User: A tryptophan sits on a loop amid the helices of the target, a YhcG N-terminal domain-containing protein from Cyanobacteriota. The binder is a two-helix miniprotein.

Target: MPTHPTLFPEDAHYIALFNGLKKRIRSAQVRAALAVNQELTLLYWQIGREILTKQQQEGWGSKVVARLAKDLRREFPEIKGFSRSNLLYMRAFAEAWLDKQIVQRTVG

Starting binder: MSEAKEIAKEVIEEQEEAMIDQVKANPNLSKKEKKKLIKFIKNMMDEQLELALEIIDKMEEENQ

Backbone model:
């Protein structure tokens, strides 16, 4: 089928290319933003594992967890998830999700 | 809200629902434990959504 002079294979090919590039740029922006979500979710799981292990092995109590929360918030003020209650819930999270790969697949 | 932010919100909401479903299906959790963990998941995903939207805002500002 030959092309029409206004909207045919060259124009349609260019438009498809440009629309594809826009989609890829948006996808890259979304993936970059969501990478923080994936890493923080995995980090929260790992923090929960560490707290659980230390509580079992070294008798970590609520005061140590509260200090950890304060220290983490001071060092990483841009990350809002490091409240004391959230650290304790990270422990519960790690107890409920024993398999690191399930967490990675769910958020990745 | 930009299209990138709408997509990020949808993905995060789907991840939240998937995690909540896995908690609900976990036979080793009591009803009380499920309720507490679901609340944690919702709060965590809300905080992560806010951060993702801020990152997209920053990226869109730099691309103008």
């Amino acid at each position: 089928m030959p092309t029409h002079p206004t909207l045919f294979p060259e124009d349609a090919h260019y438009i498809a290319l440009f629309n594809g590039l826009k989609k890829r740029i948006r996808s890259a922006q979304v993936r970059a933003a969501l990478a923080v979500n994936q890493e923080l979710t995995l980090l929260y799981w790992q923090i929960g594992r560490e707290i659980l292990t230390k509580q079992q092995q070294e008798g970590w109590g609520s005061k140590v967890v509260a200090r950890l929360a304060k220290d983490l918030r001071r060092e990483f003020p841009e990350i809002k998830g490091f409240s004391r209650s959230n650290l304790l819930y990270m422990r519960a999270f790690a107890e409920a999700w024993l398999d690191k790969q399930i967490v990675q697949r769910t958020v990745g | 809200m930009s299209e990138a932010k709408e997509i990020a919100k949808e993905v995060i909401e789907e991840q939240e629902e998937a995690m909540i479903d896995q908690v609900k299906a976990n036979p080793n959790l009591s009803k009380k434990e499920k309720k507490k963990l679901i609340k944690f998941i919702k709060n965590m995903m809300d905080e992560q959504l806010e951060l993702a939207l801020e990152i997209i805002d920053k990226m869109e500002e730099e691309n103008q």

Reply: That is the target's Trp97. Every structure and outcome here is predicted, with no binding measurements involved. The starting binder has no reliable docking position, so its contacts are unknown.

User: Swaps are always in the binder. Briefly: Met44 to Tyr with Gln48 to Trp, both in helix 2, and binding?

Reply: They are predicted to impair it. The mutant also lacks a reliable placement, so contacts offer no explanation.

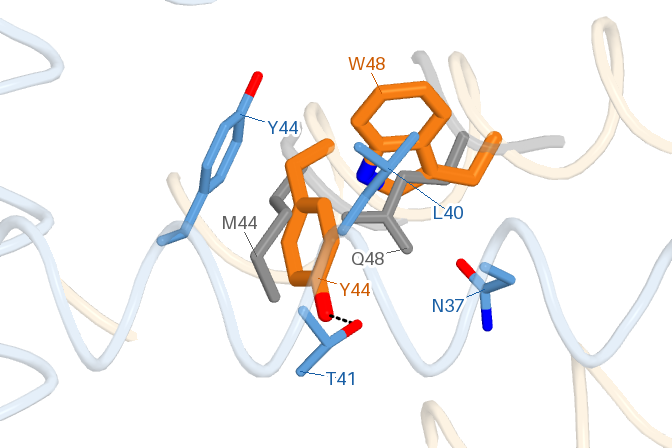
Gln48 to Trp and Met44 to Tyr with target Asn37, Leu40, Thr41 and Tyr44; old side chains are gray, new ones orange, target residues blue. Each close-up shows one of several predicted models, with close polar atoms joined by dashes; some don't hold up in repeat predictions, and the text doesn't count them.

User: Would Leu29 to Arg in the loop, with Ile55 to Tyr in helix 2, tighten or loosen the grip?

Reply: Neither, by prediction. Docking remains uncertain, and the starting binder stays the current lead.

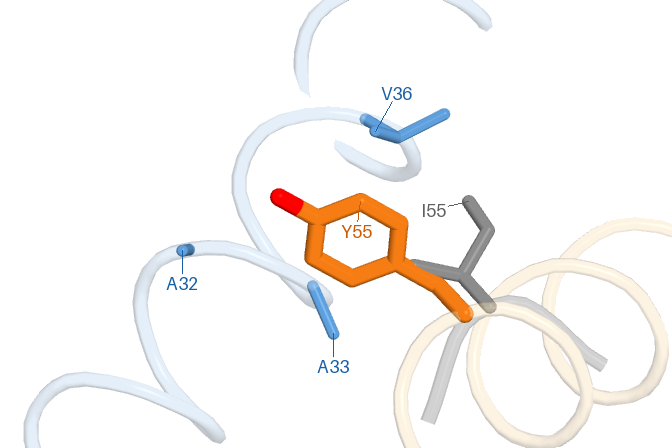
Ile55 to Tyr with target Ala32, Ala33 and Val36.

User: How does a mutant fare with Glu3 to Pro, Ile12 to Val and Val23 to Glu in helix 1, plus Leu51 to Met in helix 2?

Reply: It is predicted to fare worse, again without a dependable interface to interpret.

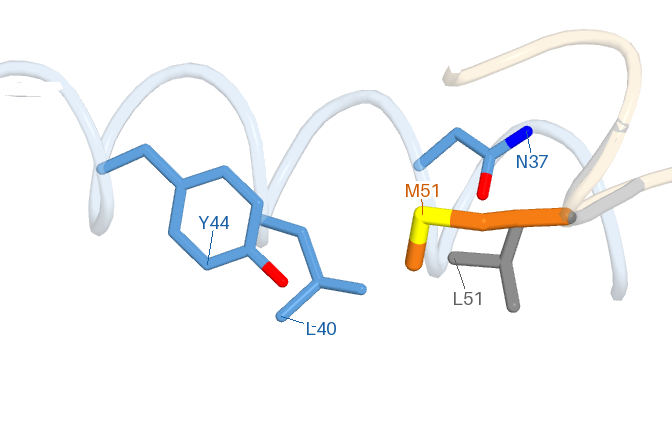
Leu51 to Met with target Asn37, Leu40 and Tyr44, the old binder overlaid on the new pose.

User: Ala8 to Val and Gln15 to Ile in helix 1, with Lys36 to Gly in helix 2, would impair recognition. True?

Reply: Not true; predicted recognition improves, and this becomes the current lead. The binder now docks: Val8 meets target Val30 and Leu34, Ile15 meets Val107, and Gly36 grazes Tyr89. Added hydrophobic surface probably helps, though no swap is isolated.

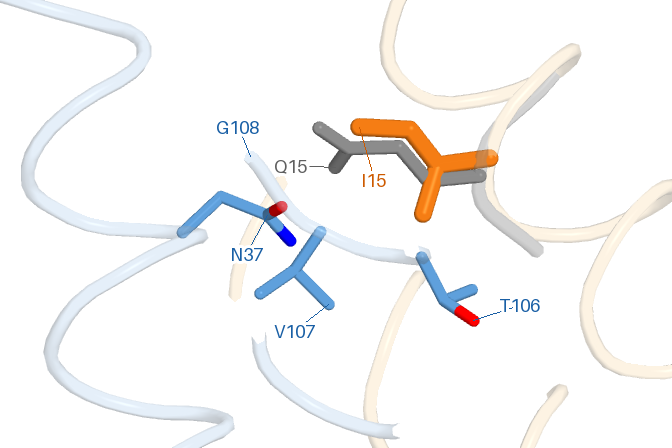
Gln15 to Ile with target Asn37, Thr106, Val107 and Gly108.

User: Ile15 rests on target Val107, and helix 2's Leu37 on Ala92 and Phe93. Ile15 to Thr with Leu37 to Tyr, and binding?

Reply: Impaired, the predictions say, and docking becomes uncertain again. Both swaps bring hydroxyls to hydrophobic contacts, a possible cause.

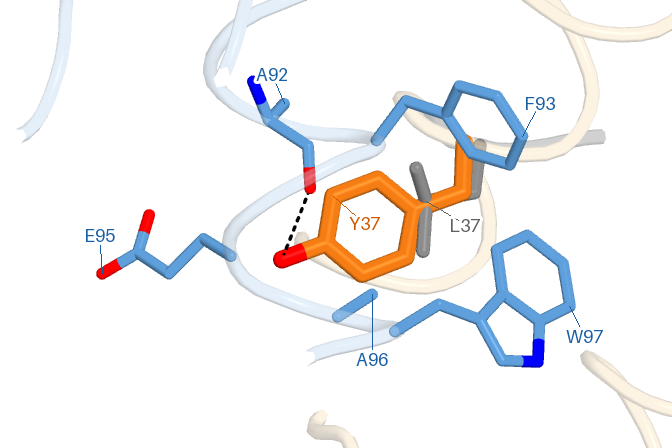
Leu37 to Tyr with target Ala92, Phe93, Glu95, Ala96 and Trp97.

User: Gln48 hydrogen-bonds to target Asn37 and Thr41 and touches Leu40; Glu60, further along helix 2, has no lasting contact. Would Gln48 to Asn with Glu60 to Asp tighten or loosen the grip?

Reply: Tighten it greatly, as modelled, so both carry forward. Asn48 keeps those contacts and nestles against target Asn37, while Asp60 hydrogen-bonds to Gln29. Shorter side chains may let the helix sit closer.

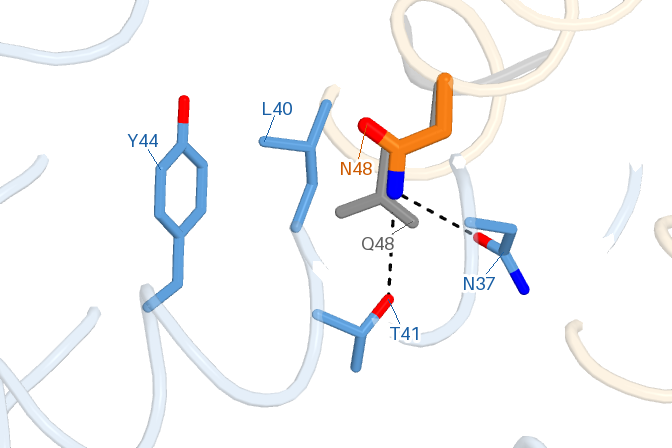
Gln48 to Asn with target Asn37, Leu40, Thr41 and Tyr44.

User: Ile15 now touches target Thr106 and Val107, Gly36 grazes Tyr89, and Asn48 bonds as described. How do Ile15 to Gln, Gly36 to Lys and Asn48 to Gln fare against the current lead?

Reply: Far worse, by prediction. Gln48 keeps the same partners and Lys36 leans on target Tyr89, but Gln15 loses Val107, and the binder's Gln22 loses its bond to Thr106. The lost hydrophobic contact may matter.

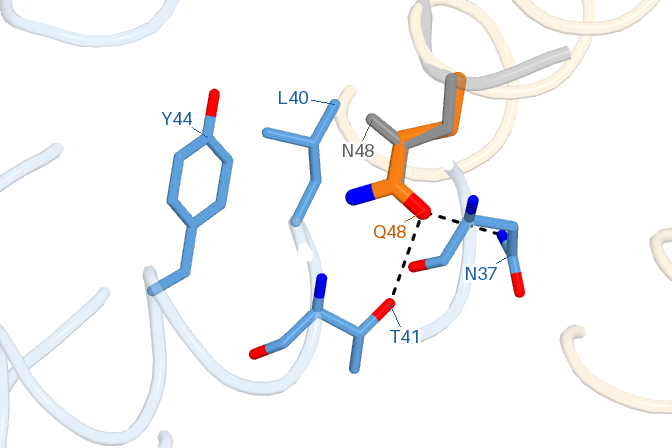
Asn48 to Gln with target Asn37, Leu40, Thr41 and Tyr44.

User: Asn63, ending helix 2, brushes target Gln29. Asn63 to Arg, Gly36 to Ser and Asn48 to Arg would impair recognition. True?

Reply: True; predicted recognition drops sharply and no reliable placement survives. Arginine may be too long for position 48, though any of these swaps could contribute.

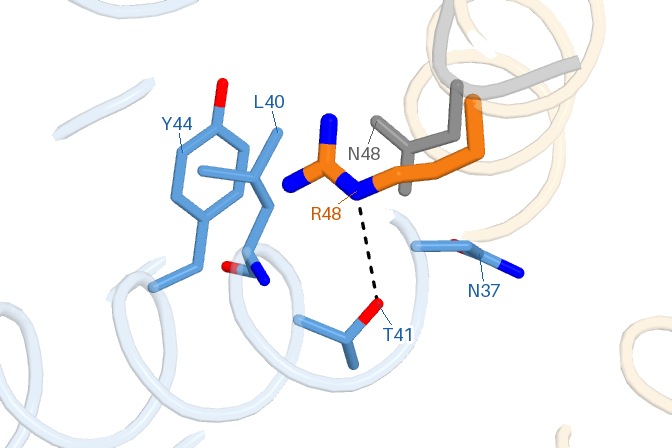
Asn48 to Arg with target Asn37, Leu40, Thr41 and Tyr44.

User: Helix 1's Val11 touches target Leu34; helix 2's Lys31 has no regular partner. Val11 to Ile with Lys31 to Glu, and binding?

Reply: No clear effect is predicted, and neither is kept. Ile11 makes the same contact, and Glu31 finds no partner either.

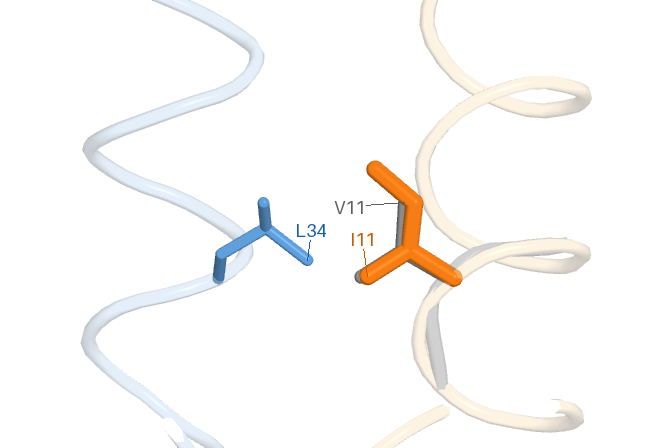
Val11 to Ile with target Leu34.

User: In the loop, Asn26 skims target Ala96 and Pro27 makes no steady contact; helix 2's Met45 lies against target Asn37. Would Asn26 to Asp, Pro27 to Gly and Met45 to Lys tighten or loosen the grip?

Reply: Loosen it, as computed. The loop's contacts are unchanged, but Lys45 leaves Asn37, and the binder's Gln22 and Asp60 lose hydrogen bonds. The new charges or a floppier loop could be responsible.

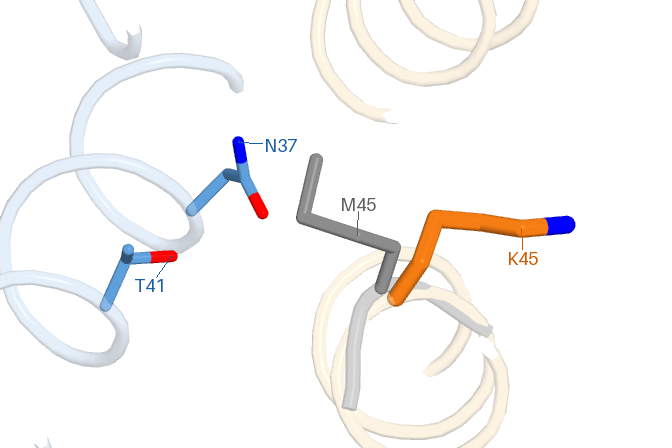
Met45 to Lys with target Asn37 and Thr41.

User: Helix 1's Gln22 hydrogen-bonds to target Trp97 and Thr106; in helix 2, Leu37 touches Phe93 and Met59 touches Gln29. How do Gln22 to Thr, Leu37 to Phe and Met59 to Val fare?

Reply: Far worse, in the prediction. Thr22 touches target Trp97 but makes neither bond, and Val59 retains Gln29. Phe37 spreads across Tyr89, Ala92 and Phe93, yet the binder's Ile41 loses Trp97, perhaps displaced by the added bulk.

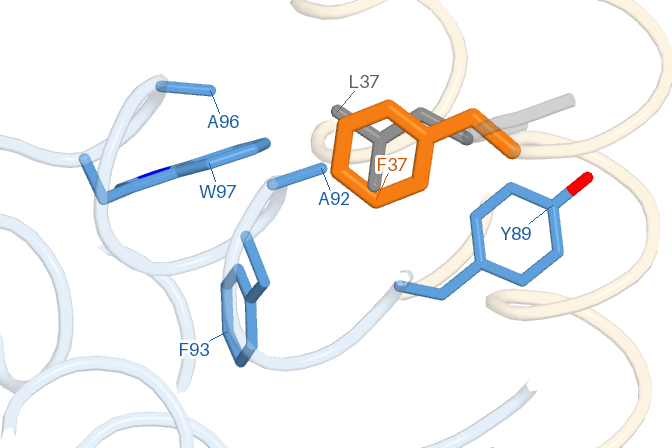
Leu37 to Phe with target Tyr89, Ala92, Phe93, Ala96 and Trp97.

User: Along helix 2, Met45 touches target Asn37, Asp46 has no partner, Leu51 grazes Val36 and Leu40, and Asn63 brushes Gln29. Met45 to Leu, Asp46 to Ala, Leu51 to Val and Asn63 to Met would impair recognition. True?

Reply: Not true; predicted recognition improves, and these join the current lead. Val51 settles onto target Val36 and Met63 reaches Ile25, while Leu45 only skims Asn37 and Thr41, and Ala46 stays free. Better hydrophobic fit is a plausible reason.

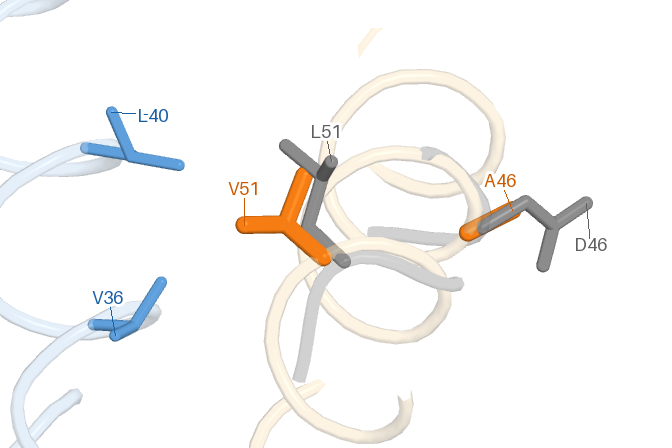
Leu51 to Val and Asp46 to Ala with target Val36 and Leu40.

User: In helix 1, Ala18 grazes target Thr106, and Gln22 still bonds to Trp97 and Thr106. Ala18 to Ser with Gln22 to Tyr, and binding?

Reply: They are predicted to improve it, and both stay. Ser18 still only grazes Thr106. Tyr22 gives up the hydrogen bonds but lies against target Trp97 and Ile102, suggesting that a broad ring can compensate where small threonine may not.

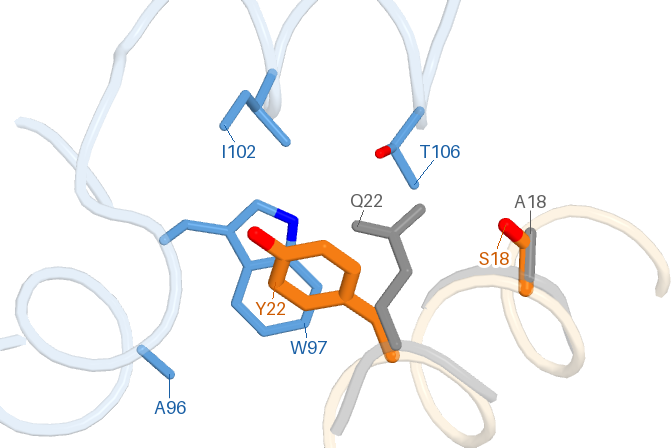
Gln22 to Tyr and Ala18 to Ser with target Ala96, Trp97, Ile102 and Thr106.

User: Ser18 skims target Thr106, and Leu37 touches Ala92 and Phe93. Would Ser18 to Asp with Leu37 to Val tighten or loosen the grip?

Reply: Loosen it greatly, as modelled. Asp18 still skims Thr106, but Val37 and the binder's Met44 both lose target Phe93. Valine may be too short, and the new charge could also cost.

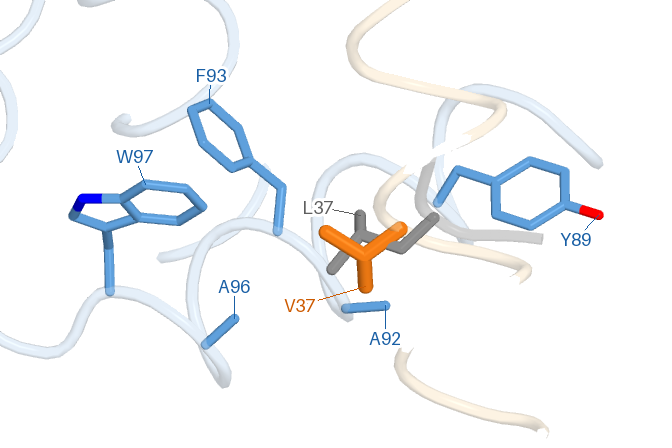
Leu37 to Val with target Tyr89, Ala92, Phe93, Ala96 and Trp97.

User: In helix 2, Ile41 touches target Trp97, Glu50 brushes Lys80, Val51 meets Val36 and Leu40, and Ala52 sits on Ala33. How do Ile41 to Trp, Glu50 to Asn, Val51 to Leu and Ala52 to Leu fare?

Reply: Far worse, by prediction. Trp41 adds target Phe93, and Leu52 adds Val36 and Asn37, but Asn50 loses its contact and Leu51's weaken. The binder's Val8, Phe40 and Met44 also lose partners, so bulk may be wedging the surfaces apart.

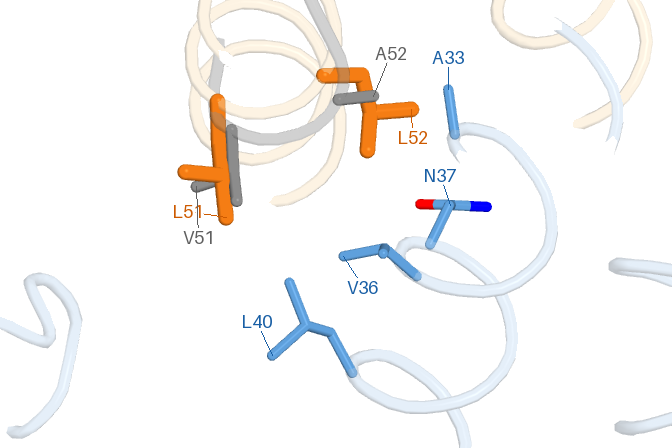
Ala52 to Leu and Val51 to Leu with target Ala33, Val36, Asn37 and Leu40.

User: Ala52 sits on target Ala33, and nearby Ile56 touches Gln29 and Ala33. Ala52 to Ile with Ile56 to Val would impair recognition. True?

Reply: True; predicted recognition is impaired. Ile52 adds target Val36 and Asn37, but Val56 loses its contacts and the binder's Val51 leaves Val36. Position 52 again looks short of room.

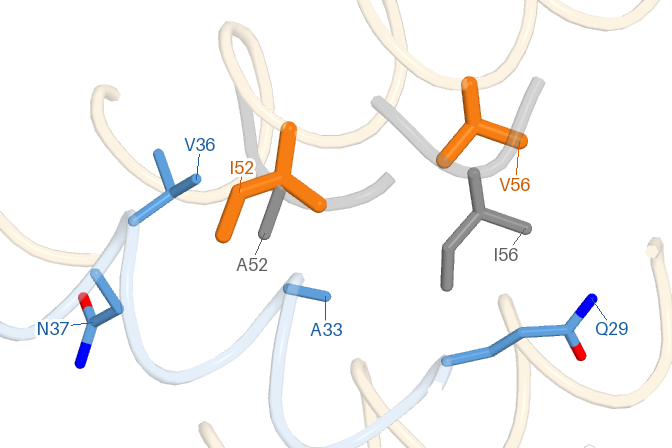
Ala52 to Ile and Ile56 to Val with target Gln29, Ala33, Val36 and Asn37.

User: Which design is best overall?

Reply: The lead that gained Ser18 and Tyr22. It is predicted to bind far better than the start, with a confidently modelled interface.

Final binder: MSEAKEIVKEVIEEIEESMIDYVKANPNLSKKEKKGLIKFIKNMLAENLEVALEIIDKMDEEMQ

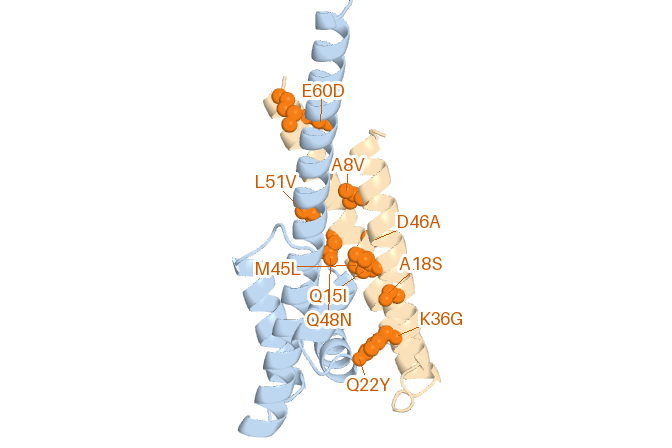
The final complex, target pale blue and binder pale orange, with side chains that differ from the start as orange spheres.

User: What does this target want from a binder?

Reply: The predictions favor a mostly hydrophobic face. Around target Phe93 and Trp97, that means the binder's Met19, Tyr22, Leu37, Phe40, Ile41 and Met44. Val8 and Val11 cover target Leu34, Ile15 covers Val107, and Val51, Ala52, Ile56 and Met63 follow the target helix from Leu40 back to Ile25. Short polar side chains supply hydrogen bonds: Asn48 to target Asn37 and Thr41, and Asp60 to Gln29.

They disfavor polar residues at binder position 15, longer ones at 48, bulk at 52, and rings or valine in place of Leu37. Because swaps come in groups, each preference remains an inference.